Biochemist: The target is an ACT domain-containing protein from Gudongella, possibly just one domain of it, and the binder is a nanobody.

Target: MTKTLHAMVKNGPESLMRITGLMKRRGCEVKSLRLELDEDSSMSTLVITLGANDDEMDNIIMQMRRFQDVFQLIEKYN

Starting nanobody: EVQLVESGGGVVQPGGSLRLSCVASRILDEYSFMAWYRQTPGNQRDWLATIDSNGNSNYADSVKGRFTVSRDNAKNTVYLQMNSLRPEDTALYYCRDAFSQYWGQGTLVTVSS

Modelled complex:
Amino acid sequence: MTKTLHAMVKNGPESLMRITGLMKRRGCEVKSLRLELDEDSSMSTLVITLGANDDEMDNIIMQMRRFQDVFQLIEKYN
Amino acid sequence: EVQLVESGGGVVQPGGSLRLSCVASRILDEYSFMAWYRQTPGNQRDWLATIDSNGNSNYADSVKGRFTVSRDNAKNTVYLQMNSLRPEDTALYYCRDAFSQYWGQGTLVTVSS
């Protein structure tokens, strides 16, 4: 399955490191990733498109929501 | 064209309240995150609040407890309710699709001491 996630994240580069580390540990396919920092870098926008099966996708999303720096996360249809 | 129009700014005394509006040109559910910012002369824009398409919101520490962001899908409008206003809240206020790089004209809020 392919899902695109939109997220608001704090400390963009640091959050990106944690998120991509999760993707690597799970063997998840990252099809695309875009991070855009705010002017002061306190809040960033993340768009990431992942490939995984349905159960694995739900677990990945659950873990991302538990990261301290991920404030809001929305699943988008592709 | 995708446009967001801010309104509702004005002059208010300290301790007062004001509600800002942000009217979207597209169906509000198409925006994952709608955000409010403010800017004082000579400074960068500061993030204030974000509301997502599920209705969840998040706030900067400087406004938490005083400002509330909300949405009305029937009117394609996002609101910023500002309470307990202080002279430090005097600024030009912007709404934006959080993924857009475009800024509107903004709406001016003046809190006179």

Where do they meet?

Structural biologist: On the target's strands, around His6, Met8, Gln72 and Ile74, and an acidic loop, Asp38 to Asp40. Numbering is sequential along each chain, not by antibody convention. Structures and outcomes here are all computed, not measured.

Biochemist: What does A98N do in the binder's CDR3?

Structural biologist: It scores far below the starting design. Ala98 rests against target Met8, and with asparagine no reliable binding mode emerges. A larger, polar group may fit poorly in these surroundings.

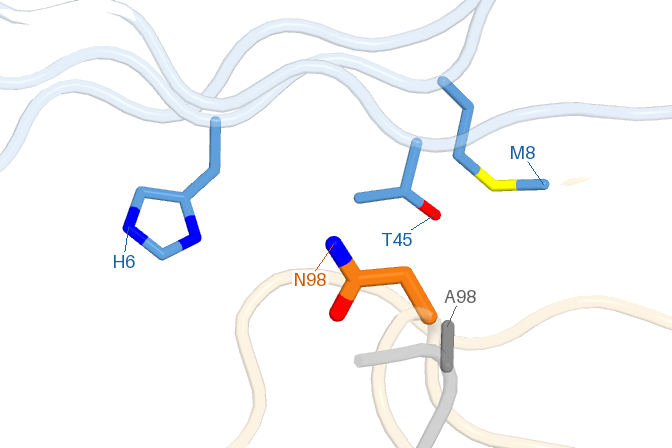
A98N near target His6, Met8 and Thr45, with the old side chain gray, the new one orange and target residues blue. Dashes in these pictures mark polar contacts in a single prediction; the discussion ignores those that don't recur across predictions.

Biochemist: And N54R, in CDR2?

Structural biologist: That also scores far below the start. Asn54 only grazes target Ile74, and the variant cannot be placed confidently. Arginine's charge may be unwelcome near target Arg65.

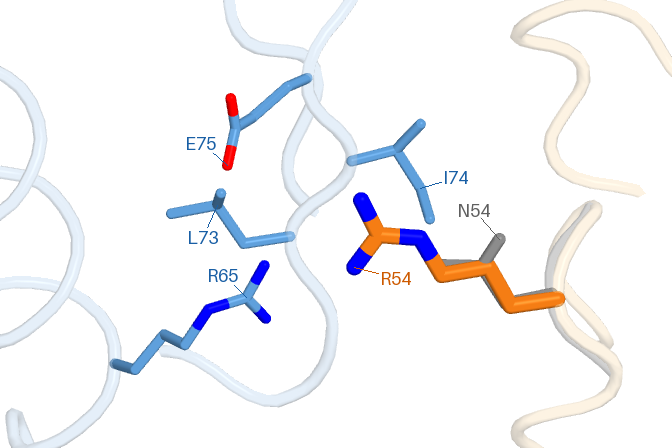
N54R laid onto the earlier pose, with target Arg65, Leu73, Ile74 and Glu75.

Biochemist: What about E30D/S57V/F99V, one in each CDR?

Structural biologist: This scores above the start and becomes the best design so far. Phe99 lay against target His6, Thr45 and Val47; the smaller valine keeps His6 and gains a backbone hydrogen bond to Arg34. Binder Ala98 gains one to target Thr45, so CDR3 may settle closer to the strands. Asp30 now brushes target Lys76, while position 57 still skims Gln72. No single mutation can take the credit.

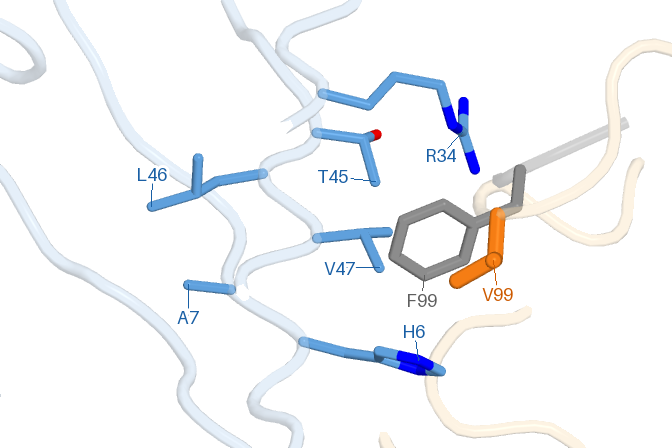
F99V with target His6, Ala7, Arg34, Thr45, Leu46 and Val47.

Biochemist: Building on that, D52N/R96M?

Structural biologist: It falls far below the best design so far, with no dependable pose. In CDR2, Asp52 hydrogen-bonds to target Gln72 and touches Ile74; in CDR3, Arg96 forms a salt bridge with target Glu36. Both charges disappear, and either loss could matter.

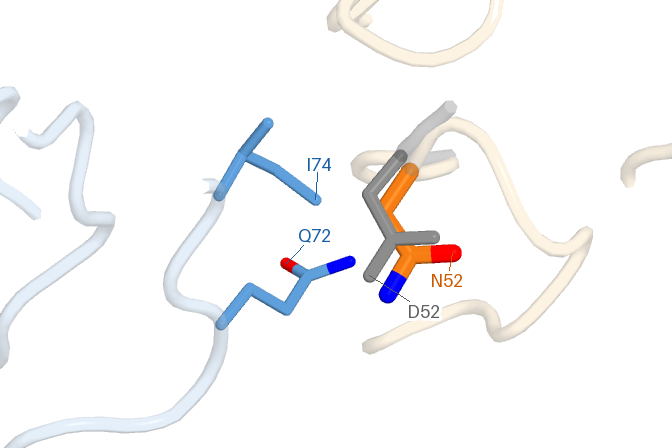
D52N laid onto the earlier pose, with target Gln72 and Ile74.

Biochemist: How does S32R/S53F fare?

Structural biologist: Far below, and its placement is uncertain. Ser32 in CDR1 hydrogen-bonds to target His6 and nestles against Ile74, which Ser53 in CDR2 just reaches. Bulky replacements may not fit.

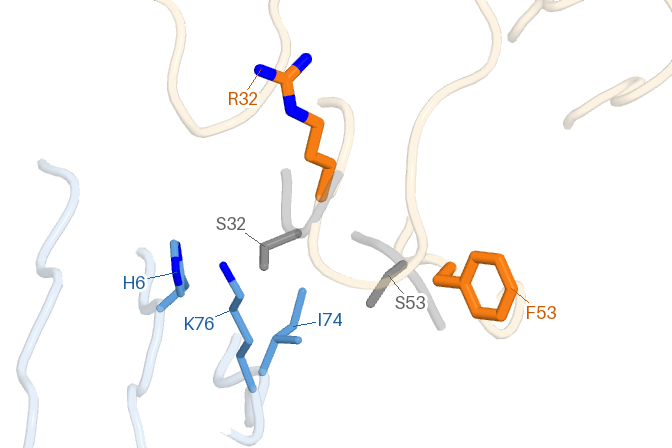
S32R/S53F with target His6, Ile74 and Lys76.

Biochemist: And S53T/N54R/A98S?

Structural biologist: Again the variant scores far below, without a credible complex. Binder Ser53 and Asn54 lightly touch target Ile74, and Ala98's backbone bonds to Thr45. N54R was damaging alone, so the milder substitutions need not be responsible.

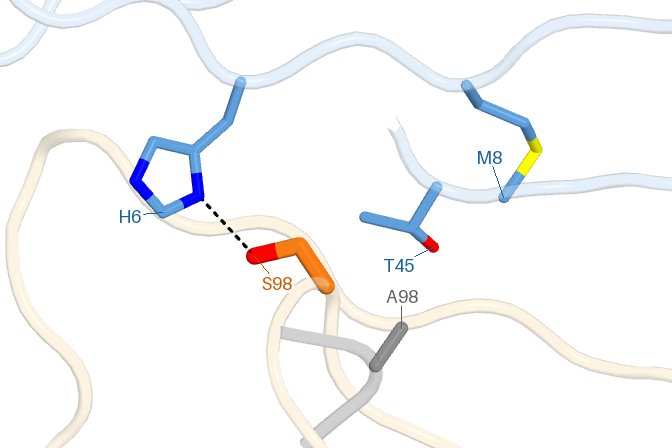
A98S with target His6, Met8 and Thr45.

Biochemist: What happens with M34L/N54L?

Structural biologist: It scores above the best design so far and replaces it. Where Asn54 grazed target Ile74, leucine sits firmly against it, a natural hydrophobic pairing. That plausibly explains the gain, though M34L in CDR1 could contribute indirectly; neither residue there has a lasting target contact.

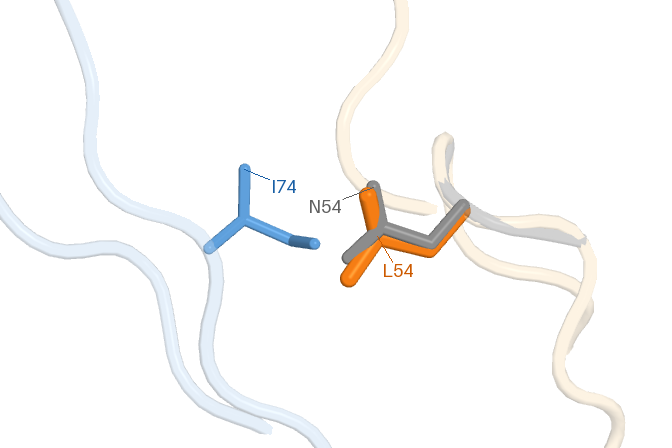
N54L with target Ile74.

Biochemist: And R96P/S100T, in CDR3?

Structural biologist: This one comes in below the new best. Proline gives up Arg96's salt bridge to target Glu36, and threonine loses Ser100's faint touch there. Binder Gln101 picks up contact with Glu36, but framework Arg45 and Trp47 lose their bonds to target Glu39 and Asp40. The hold on the acidic patch appears to loosen.

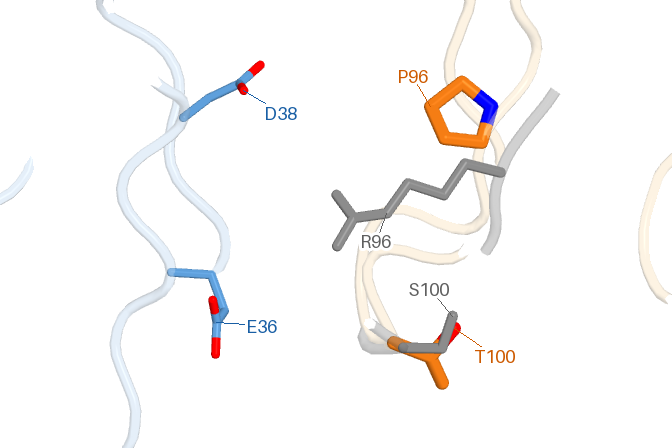
R96P/S100T with target Glu36 and Asp38.

Biochemist: What about I51L/S53I/N58Y, all in CDR2?

Structural biologist: It scores far below, with no trustworthy pose. The original contacts are light: Ile51 with target Gln72, Ser53 with Ile74, and Asn58 with Met43, Phe71 and Gln72. They do not explain so large a drop.

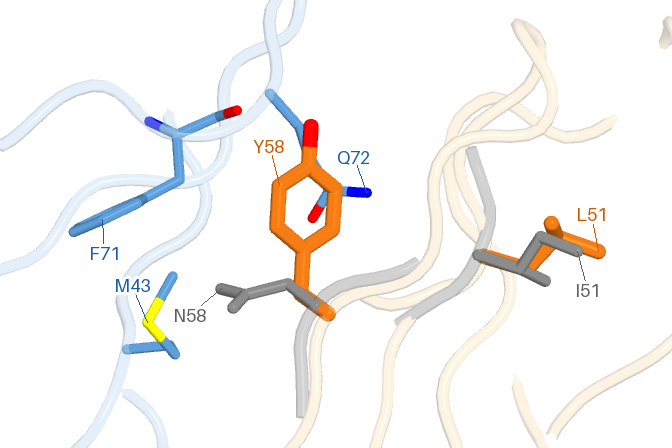
N58Y and I51L laid onto the earlier pose, with target Met43, Phe71 and Gln72.

Biochemist: And S32F/N58P?

Structural biologist: Far below too, and the complex is unresolved. Phenylalanine cannot make Ser32's side-chain hydrogen bond to target His6, while proline could distort the binder's backbone near target Phe71.

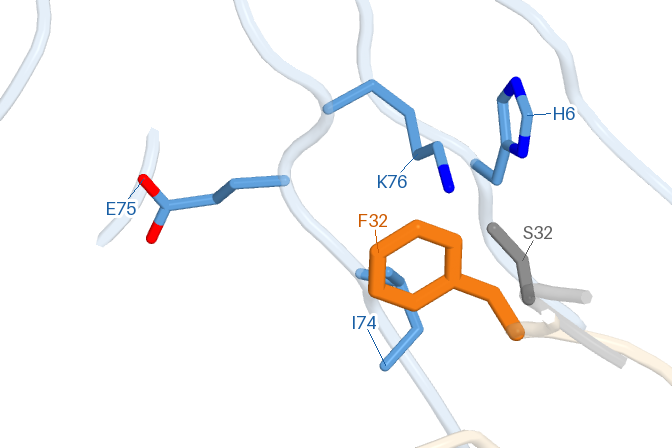
S32F laid onto the earlier pose, with target His6, Ile74, Glu75 and Lys76.

Biochemist: How about F33L/S53N?

Structural biologist: The variant ends up far below the best design so far. Phe33 in CDR1 spans target His6, Ala7, Met8, Gln72 and Ile74; leucine retains only the last two, and Asn53 loses serine's light touch on Ile74. Binder Ser32 also stops packing against His6, and framework Tyr37 releases target Asp38. The broad ring probably anchors the interface, although it was not changed alone.

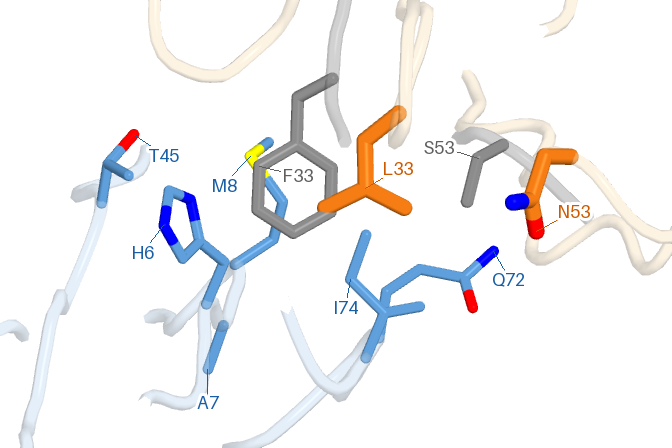
F33L/S53N with target His6, Ala7, Met8, Thr45, Gln72 and Ile74.

Biochemist: And D30G/S32I, in CDR1?

Structural biologist: It scores far below and finds no convincing position. Glycine removes the acidic group near target Lys76, and isoleucine removes the hydroxyl beside His6. A small polar residue seems to suit position 32, though its replacements come with other mutations.

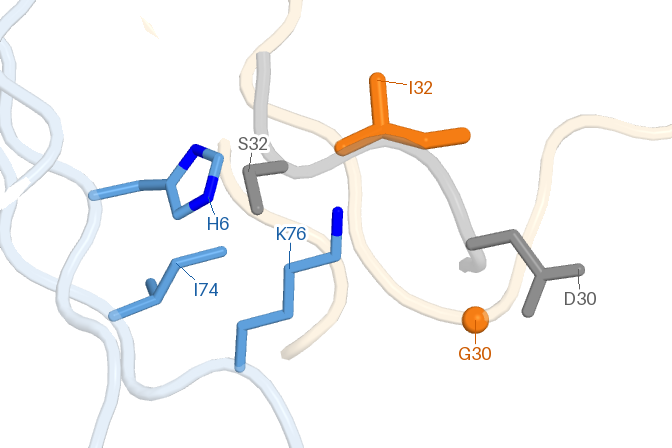
S32I and D30G with target His6, Ile74 and Lys76.

Biochemist: What does L54Y/N56R do in CDR2?

Structural biologist: That scores below the best design so far. Tyr54 keeps leucine's contact with target Ile74, and Arg56 keeps the backbone hydrogen bond to Gln72, but brings positive charge near target Arg65, where repulsion is plausible. Binder Phe33 gains target Thr45, while Ser32 loses Ile74 and Tyr37 loses Asp38.

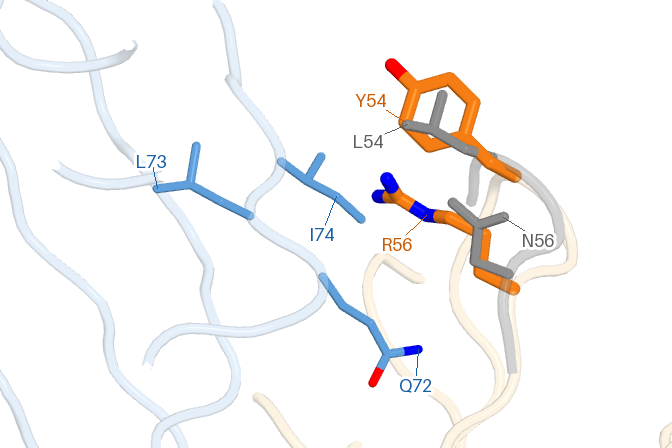
N56R and L54Y with target Gln72, Leu73 and Ile74.

Biochemist: And S32R/I51D?

Structural biologist: It lands far below, with its pose in doubt. Arginine again displaces the serine bonded to target His6. Ile51 hardly meets target Gln72, but usually faces a nanobody's core, where a charge could be disruptive.

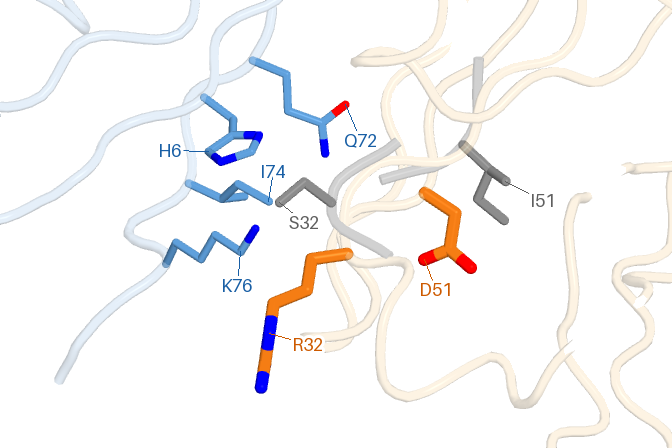
S32R/I51D with target His6, Gln72, Ile74 and Lys76.

Biochemist: What about L54R alone?

Structural biologist: Arginine scores below leucine. It still lies against target Ile74, but its charge approaches Arg65, and framework Tyr37 and Arg45 lose contacts with target Asp38 and Glu39. Repulsion would fit the earlier N54R results too.

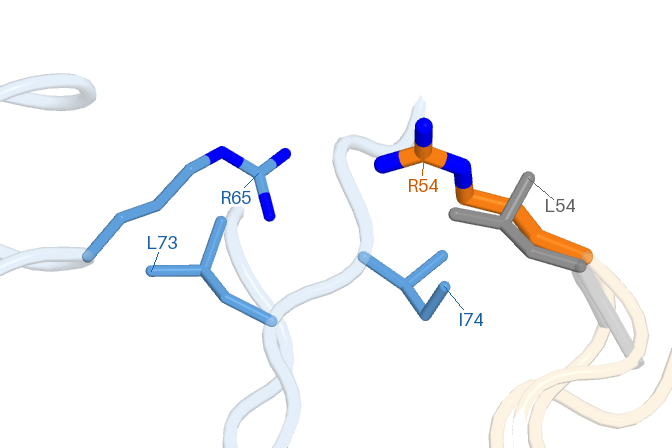
L54R with target Arg65, Leu73 and Ile74.

Biochemist: And I51L/D52E?

Structural biologist: Conservative as it looks, it scores far below, with no reliable placement. Glutamate keeps the charge but may be too long to reproduce Asp52's fit against target Gln72 and Ile74. I51L, also present in an earlier poor variant, could equally be responsible.

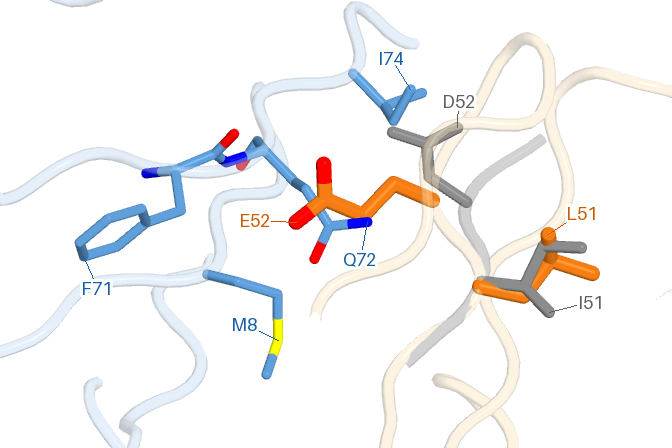
D52E and I51L laid onto the earlier pose, with target Met8, Phe71, Gln72 and Ile74.

Biochemist: What does A98N do in the current background?

Structural biologist: Now it scores above the best design so far, and is carried forward. Ala98's backbone bond to target Thr45 gives way to light contacts with Met8, Arg34, Glu36 and Thr45, while binder Gln101 gains a hydrogen bond and packing with Glu36. The same mutation hurt the starting design. Perhaps valine in place of Phe99 leaves room, though other positions have changed too.

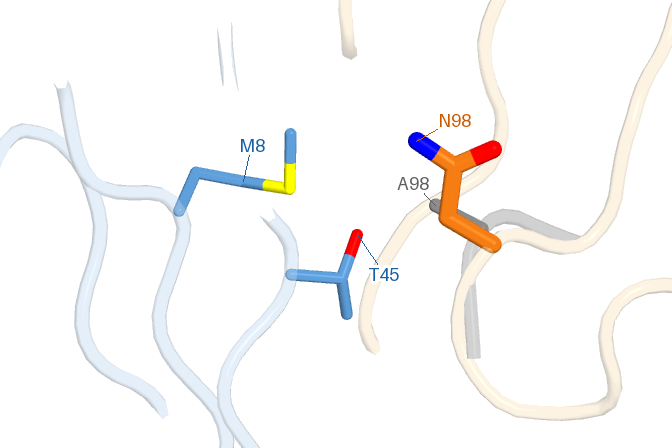
A98N with target Met8 and Thr45.

Biochemist: And L54Y/N58D?

Structural biologist: It drops far below that design and yields no confident complex. Binder Leu54 lies against target Ile74, and Asn58 against Phe71. Since an earlier Tyr54 variant kept its pose, a charge beside the aromatic ring is the likelier culprit, but that is not isolated.

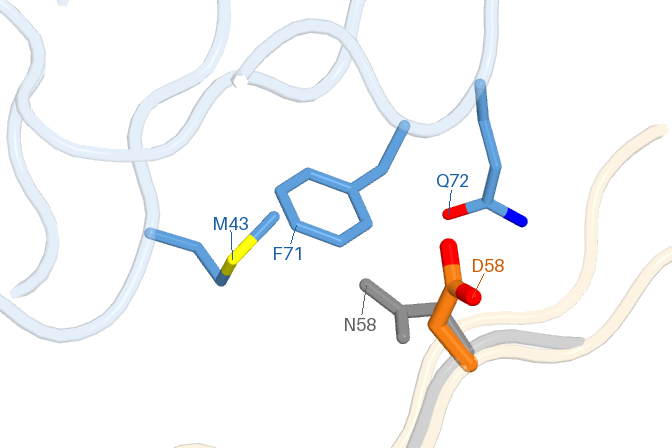
N58D laid onto the earlier pose, with target Met43, Phe71 and Gln72.

Biochemist: Which design is best overall?

Structural biologist: The one carrying E30D/M34L/N54L/S57V/A98N/F99V. It scores far above the start, with a confidently predicted interface.

Its sequence: EVQLVESGGGVVQPGGSLRLSCVASRILDDYSFLAWYRQTPGNQRDWLATIDSLGNVNYADSVKGRFTVSRDNAKNTVYLQMNSLRPEDTALYYCRDNVSQYWGQGTLVTVSS

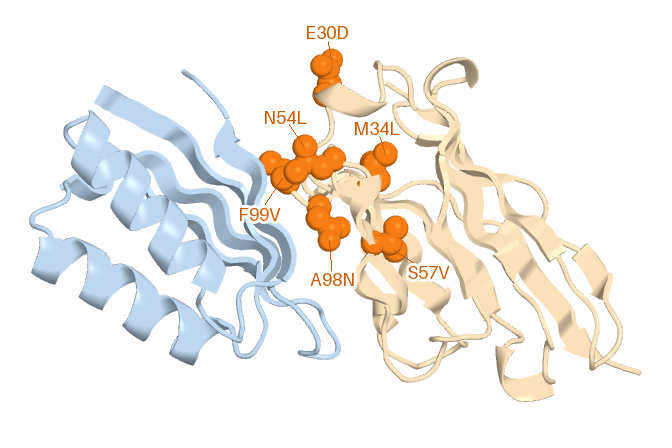
The whole final complex, with the target pale blue, the binder pale orange and side chains that differ from the start as orange spheres.

Biochemist: So what does this target want from a binder?

Structural biologist: On the strands, the predictions favor an aromatic ring at binder position 33 across target His6, Met8 and Ile74, a small hydrogen-bonding serine at 32, and leucine at 54 against Ile74. Binder Thr50, Asp52 and Asn56 gather around target Gln72, with neutral Asn58 beside Phe71. In CDR3, the favored combination is Asn98 with compact Val99, whose backbone bonds to target Arg34.

The acidic patch is best met by positive or hydrogen-bonding partners: binder Arg96 and Gln101 for target Glu36, and framework Tyr37, Arg45 and Trp47's backbone for Asp38, Glu39 and Asp40, respectively.

The predictions argue against arginine near target Arg65 and, less certainly because the mutations came in groups, against bulk at 32, a smaller residue at 33, changes at 51 to 53 or 58, and losing the charge at 96.